A tyrosine, the only aromatic residue in the site, lies on an exposed strand of phosphoglycerate mutase from Parenemella sanctibonifatiensis. This strand and the largely nonpolar surface beside it are the target of a 69-residue minibinder. All structures and outcomes described here are computed predictions about the interface, and none is measured.

Target sequence: MAVSFVRTLILLRHGKSSWTADTNDSDRPLASRGRLDAHNAGRSIKRHRLNPDLVVCSPTQRSKDTWECVADAGLEPQAVAYSTSVEHGPASELARDLVSTPGMVRCLMMVGHTPTMRDLIDQLARPDGDNPAWRKLGDRFPTGAFAVLTFDGGWEEWVGPTGQLALFEAPGRAAVTG

Starting binder: MSKYEVAFEVKDRLEEFLGGPSRIVNIKQEENAIVYIRDYMGNLWTVEVDMETLEIKKVTVEKRKKRKR

The predicted pose of the binder on its target:
Amino acid sequence: MAVSFVRTLILLRHGKSSWTADTNDSDRPLASRGRLDAHNAGRSIKRHRLNPDLVVCSPTQRSKDTWECVADAGLEPQAVAYSTSVEHGPASELARDLVSTPGMVRCLMMVGHTPTMRDLIDQLARPDGDNPAWRKLGDRFPTGAFAVLTFDGGWEEWVGPTGQLALFEAPGRAAVTG
Amino acid sequence: MSKYEVAFEVKDRLEEFLGGPSRIVNIKQEENAIVYIRDYMGNLWTVEVDMETLEIKKVTVEKRKKRKR
Repeated sequence: MAVSFVRTLILLRHGKSSWTADTNDSDRPLASRGRLDAHNAGRSIKRHRLNPDLVVCSPTQRSKDTWECVADAGLEPQAVAYSTSVEHGPASELARDLVSTPGMVRCLMMVGHTPTMRDLIDQLARPDGDNPAWRKLGDRFPTGAFAVLTFDGGWEEWVGPTGQLALFEAPGRAAVTG
Repeated sequence: MSKYEVAFEVKDRLEEFLGGPSRIVNIKQEENAIVYIRDYMGNLWTVEVDMETLEIKKVTVEKRKKRKR
């Protein structure tokens, strides 16, 4: 009888970006609030012992800045890669790509954007109205927020909404977990 | 074989060669995989690899630039 390992997926939306008149959208850096929120997200992820083995980050400046702030909080992944799939890709393609994640990766973090990340939660996690994380998530995924999904099995077995939304945290004074 | 699997294989081979840990800092895929690895001494390795055979096609190493003292 095979022993299953839990797989963990962390979905982190980039922090609040700075808007300047002459900056292309993809080049907009984080605002000071976005940097603070990203650092706090990283500290929370570390406190939950959710250190990622692999990080897939959107190539936009605000996403890269977010990852840098999160990493500064003490996360040490074995690999970081940059991909537009977590920026603009249809969530169904990203879910399909998830299946080919190497088995040695137990915790995968994606740093990216909505609607892709929000849609991916719906494709991978079982809806559960009694779950506090689902209630916190609602229909919003603000900048600097992160979701943690878990699945008891290999990445290749994670098809459809069969995982659990274990945690959702958003920035702000009301970020006391239930 | 996914680019991530190829990249982790390259990382393992490099660590065996170096005798120390490393970190993948980027992965690109064109026809070949291009894996960017920072070794424990801070040097940046760029390794281009055939996705099917894992044959190394090109390797460059950029030594860490020291900060001014």

The binder's first strand pairs with the target strand through backbone hydrogen bonds from Ile24 and Asn26, while its first helix lays Tyr4 and Phe8 on the adjoining surface. Each round mutates the best design so far, called the parent sequence.

With R23Y and N26V included, the binder is predicted to underperform the parent sequence. In the parent, Arg23 grazes target Pro77 and Gln78, while Asn26 hydrogen-bonds to the backbones of target Val80 and Tyr82. Valine has no side-chain amide to offer Tyr82, a possible cause, but the variant has no reliable pose and the two mutations cannot be separated.

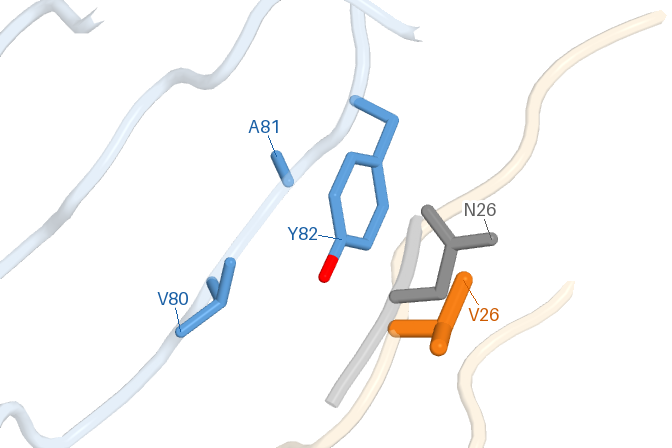
N26V beside target Val80, Ala81 and Tyr82, with the old side chain gray, the new one orange and target residues blue. Only one of the repeated predictions is pictured each time, with dashes for its possible hydrogen bonds; the text counts only contacts that most of the models share.

The binder bearing D12M and R23K outperforms the parent sequence in the model and replaces it. Position 12, on the first helix, has no lasting target contact as aspartate or methionine. Lys23 keeps the positive charge and the light contact with target Pro77 and Gln78, and also brushes Glu76. Attraction to that carboxylate may contribute, although neither mutation is tested alone.

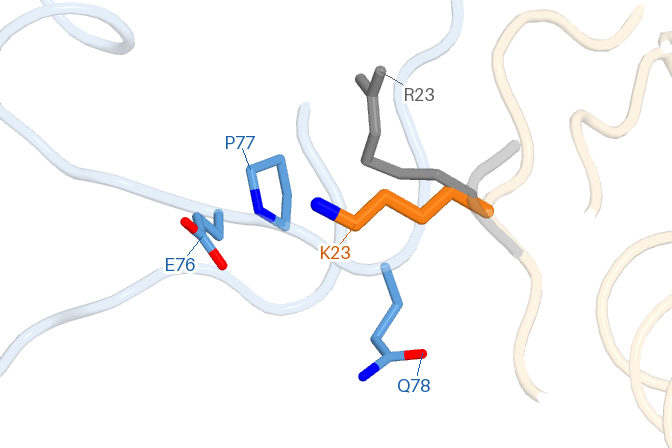
R23K beside target Glu76, Pro77 and Gln78.

S2K and E5K leave predicted binding flat, so the parent sequence stays. Lys2 gives up the serine's packing and hydrogen bond with target Ser100, and Lys5 only skims target Pro102, where glutamate packs. Meanwhile binder Met1 settles against target Asp97 and Ser100, and binder Tyr4 reaches target Ala81. These gains may offset the losses.

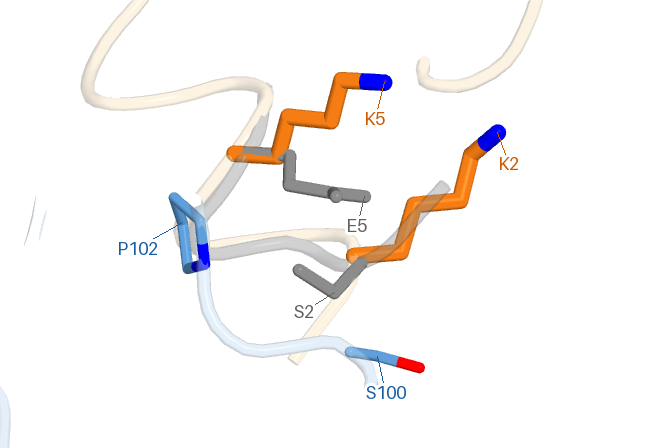
E5K and S2K beside target Ser100 and Pro102.

For Y4S and V25T, predicted binding deteriorates sharply, and the variant cannot be placed with confidence. In the parent sequence, the Tyr4 ring covers target Leu54, Val56 and Pro102, whereas Val25 only brushes target Val80 and Tyr82. A small, polar serine would probably leave the nonpolar patch uncovered, though the strand mutation may also cost something.

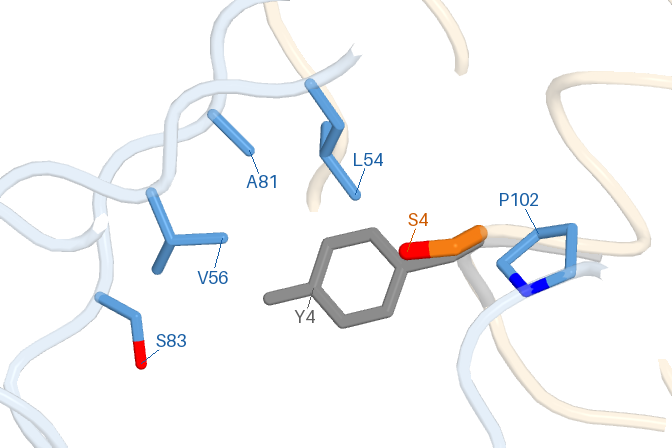
Y4S, laid onto the earlier design's pose, with target Leu54, Val56, Ala81, Ser83 and Pro102.

Calculations indicate that K23R and N26F strongly disfavor complex formation, leaving no dependable pose. The parent's Asn26 pairs with target Val80 and rests against Tyr82, where a phenyl ring may fit poorly. Since the starting binder docks with Arg23, suspicion falls mainly on Phe26, although the reversal may also forfeit the light contact with target Glu76.

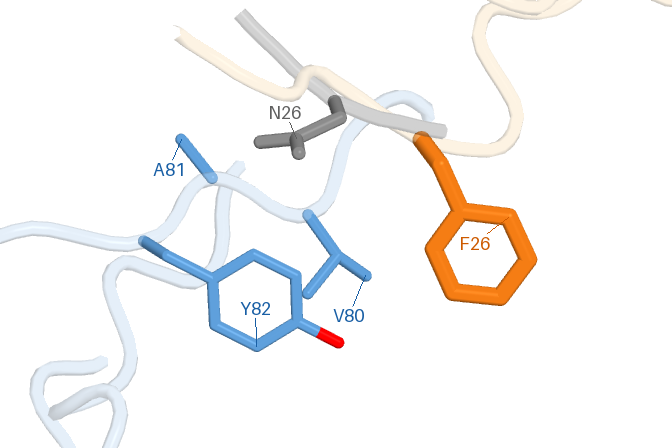
N26F beside target Val80, Ala81 and Tyr82.

As long as F8M and I27R are included, the binder is expected to fall far short of the parent sequence. The parent's Phe8 nestles among target Gln78, Ala79, Met104 and Val105, and its Ile27 lies on target Ala81. The variant's placement is uncertain, but trading a rigid ring for a flexible chain and putting a charge beside a methyl group could each weaken packing.

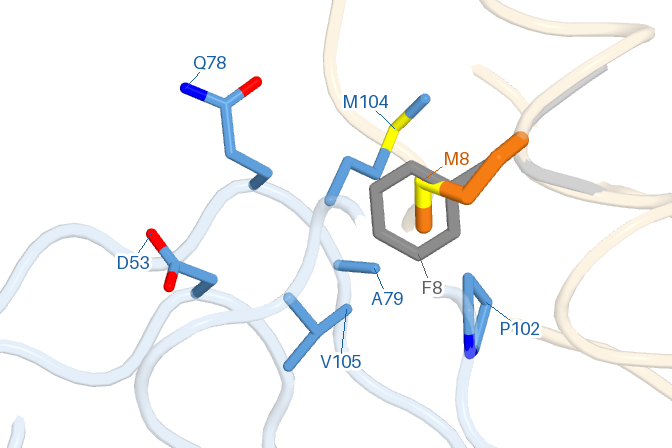
F8M, laid onto the earlier design's pose, with target Asp53, Gln78, Ala79, Pro102, Met104 and Val105.

The binder bearing E5S and V49A is predicted to outperform the parent sequence, and both mutations are carried forward. Glu5 packs against target Pro102, while the smaller Ser5 lightly touches both Ser100 and Pro102. Position 49, on the binder's third strand, has no steady target contact before or after. These contacts do not clearly explain the gain.

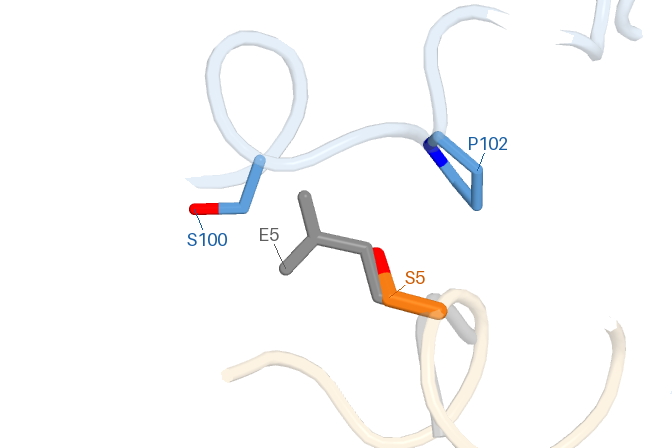
E5S beside target Ser100 and Pro102.

S5W and V25I send predicted binding far below that of the parent sequence, with no credible pose. Ser5 sits close to the target loop bearing Ser100 and Pro102, so a bulky indole might crowd it. Isoleucine also enlarges binder position 25, which skims target Val80 and Tyr82, and could disturb the paired strands.

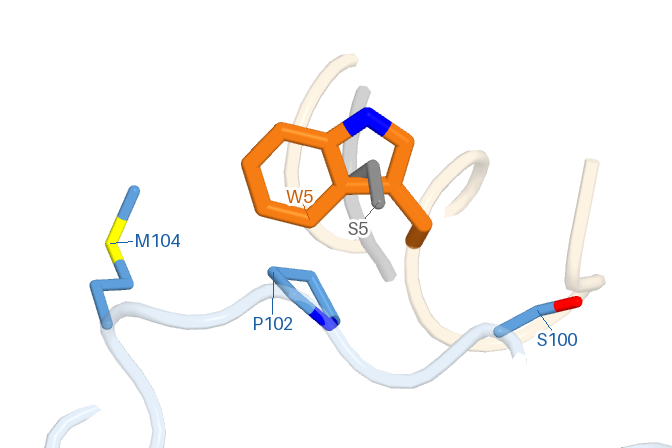
S5W beside target Ser100, Pro102 and Met104.

For I24T and I27V, modelled binding deteriorates greatly, and the binder's position becomes uncertain. The parent's Ile24 forms backbone hydrogen bonds with target Gln78 and Val80 and packs against Ala79, while its Ile27 covers target Ala81. Both replacements retain the branching that suits a strand but offer less hydrocarbon, suggesting that backbone pairing needs support from side-chain packing.

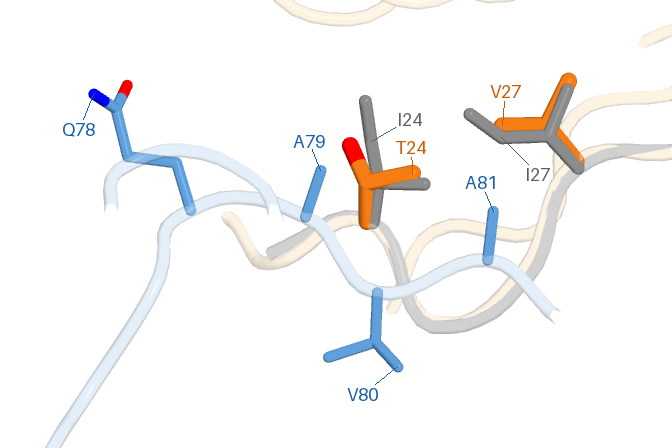
I24T and I27V, laid onto the earlier design's pose, with target Gln78, Ala79, Val80 and Ala81.

Calculations indicate that S2A, F8S and I24T together strongly disfavor the complex. Alanine lacks the hydroxyl that binder Ser2 offers the backbone of target Ser100. The other mutations put small polar groups in place of Phe8 and Ile24, which both lie against target Ala79. Lost nonpolar burial is a plausible cause, but no reliable pose emerges and the blame cannot be divided.

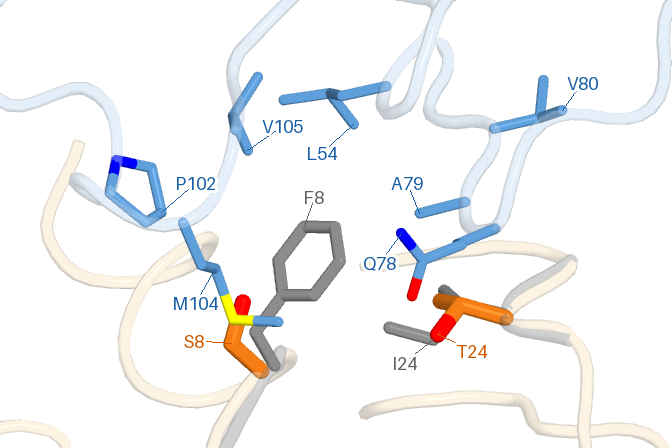
F8S and I24T, laid onto the earlier design's pose, with target Leu54, Gln78, Ala79, Val80, Pro102, Met104 and Val105.

With F8Y and V25T included, the binder is predicted to trail the parent sequence by a wide margin and has no well-defined pose. Each mutation roughly preserves shape while introducing a hydroxyl. At position 8, that group might be buried without a partner near target Met104 and Val105. However, V25T, beside target Val80 and Tyr82, also accompanies the earlier loss with Y4S and may itself be harmful.

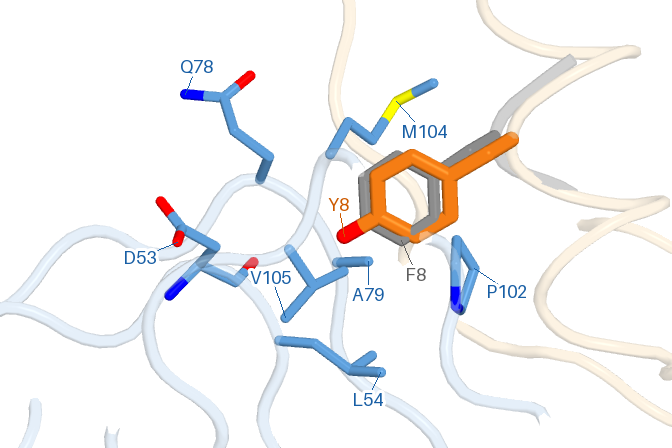
F8Y among target Asp53, Leu54, Gln78, Ala79, Pro102, Met104 and Val105.

The binder bearing S5Y and N26M greatly underperforms the parent sequence in the model, which cannot place it reliably. Tyrosine again brings a large ring to the helix position facing target Ser100 and Pro102. Methionine, like valine and phenylalanine before it, replaces the compact, polar Asn26 with a nonpolar group beside target Tyr82. Either change could account for the loss.

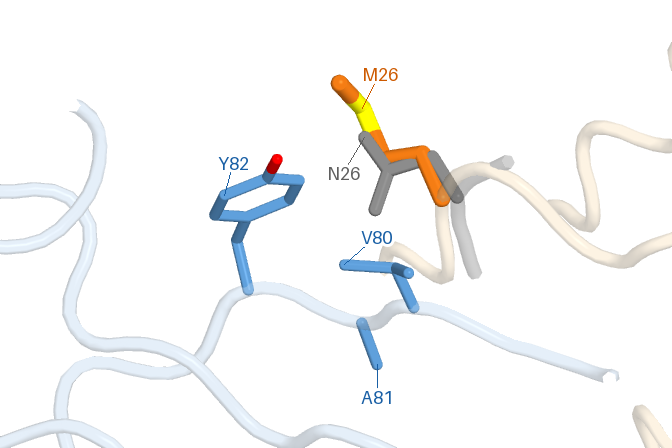
N26M beside target Val80, Ala81 and Tyr82.

A7G, E9D and E52D leave computed binding about level with the parent sequence, which is retained. Binder positions 7 and 9 lie in the first helix and position 52 in a loop. None holds a target contact before or after mutation, consistent with the outcome, even though glycine and aspartate generally suit helices less well.

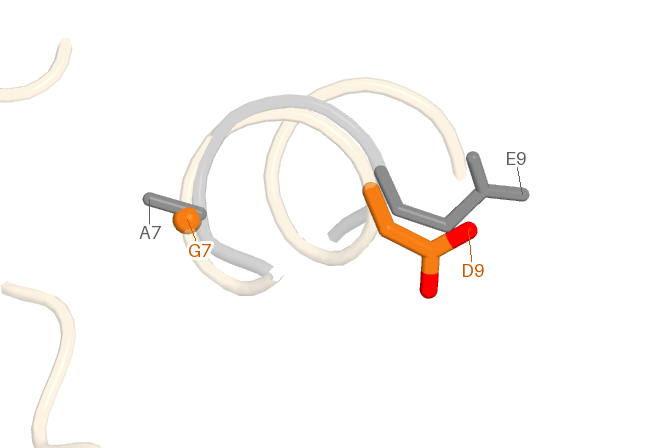
A7G and E9D, with no target residue close enough to be drawn.

For F8E and I27K, predicted binding deteriorates steeply, and no trustworthy pose remains. Both mutations put charge where the parent sequence uses hydrocarbon, Phe8 against target Ala79, Met104 and Val105, and Ile27 against target Ala81. These nonpolar partners probably cannot repay the cost of stripping water from a charged side chain.

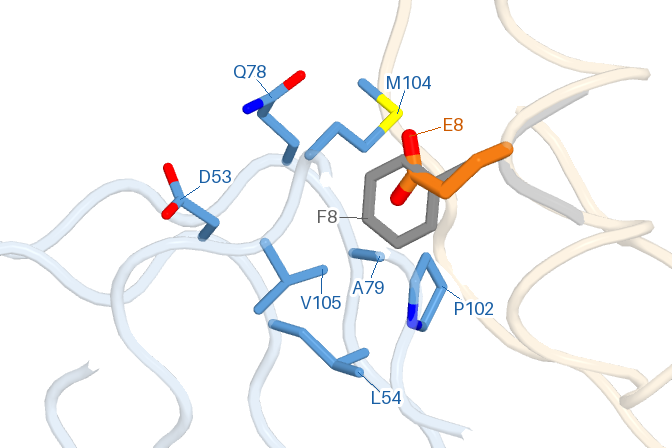
F8E, laid onto the earlier design's pose, with target Asp53, Leu54, Gln78, Ala79, Pro102, Met104 and Val105.

Calculations indicate that F17K, K57L and V61I are together roughly neutral toward complex formation, and the parent sequence stands. Position 17 belongs to the binder's first helix, and the others to its fourth strand. Neither the old nor the new side chains engage the target steadily, which may explain why even changes of charge are tolerated.

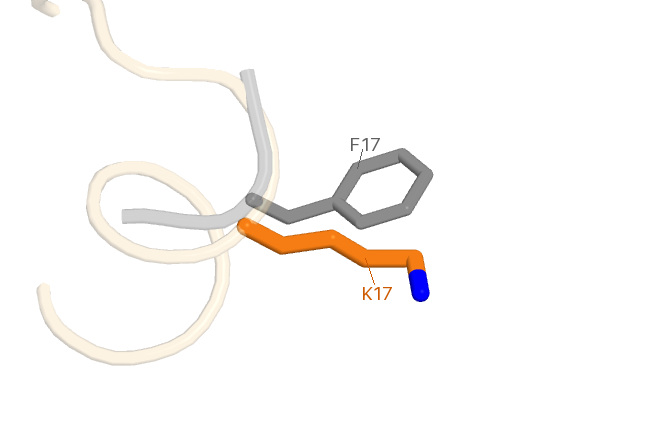
F17K, with no target residue close enough to be drawn.

With E9D, E15D and F17K included, the binder is expected to outbind the parent sequence, and all three are kept. None of these helix positions has a steady target contact before or after, but binder Met12, introduced earlier, now packs against target Met104. A subtle adjustment of the helix may be responsible. Only E15D is absent from the neutral rounds, yet the other two have different partners there, so it cannot take sole credit.

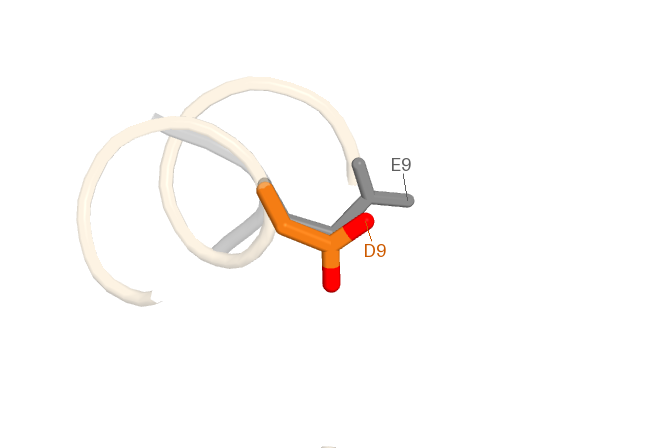
E9D, with no target residue close enough to be drawn.

This last variant is the best overall, with predicted binding far better than at the start. It carries E5S, E9D, D12M, E15D, F17K, R23K and V49A.

Final binder: MSKYSVAFDVKMRLDEKLGGPSKIVNIKQEENAIVYIRDYMGNLWTVEADMETLEIKKVTVEKRKKRKR

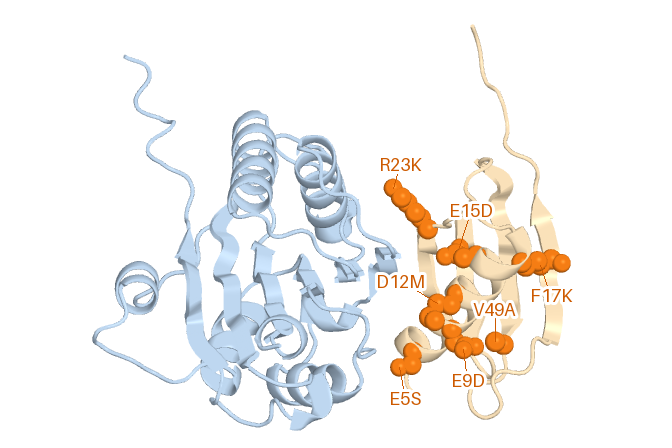
The whole final complex, with the target pale blue, the binder pale orange and side chains that differ from the start as orange spheres.

For this target, the predictions favor strand pairing backed by nonpolar packing. Binder Ile24 and Asn26 pair with the target backbone along Gln78 to Val80. Isoleucines at 24 and 27 cover target Ala79 and Ala81, and a compact amide at 26 meets Tyr82. The helix supplies Tyr4 for target Leu54, Val56 and Pro102, and Phe8 for Leu54, Gln78, Ala79, Met104 and Val105. At the rim, binder Ser2 hydrogen-bonds to target Ser100, Lys11 rests on Gln78, and Met12 on Met104.

The predicted gains all preserve the central contacts and change residues at or beyond the rim, including a small serine at 5 and lysine at 23. Because mutations are tested in groups, individual preferences remain inferences. With that caution, the predictions favor keeping Val25 and avoiding large rings at 5, nonpolar replacements at 26, and smaller, more polar or charged side chains at 4, 8, 24 and 27.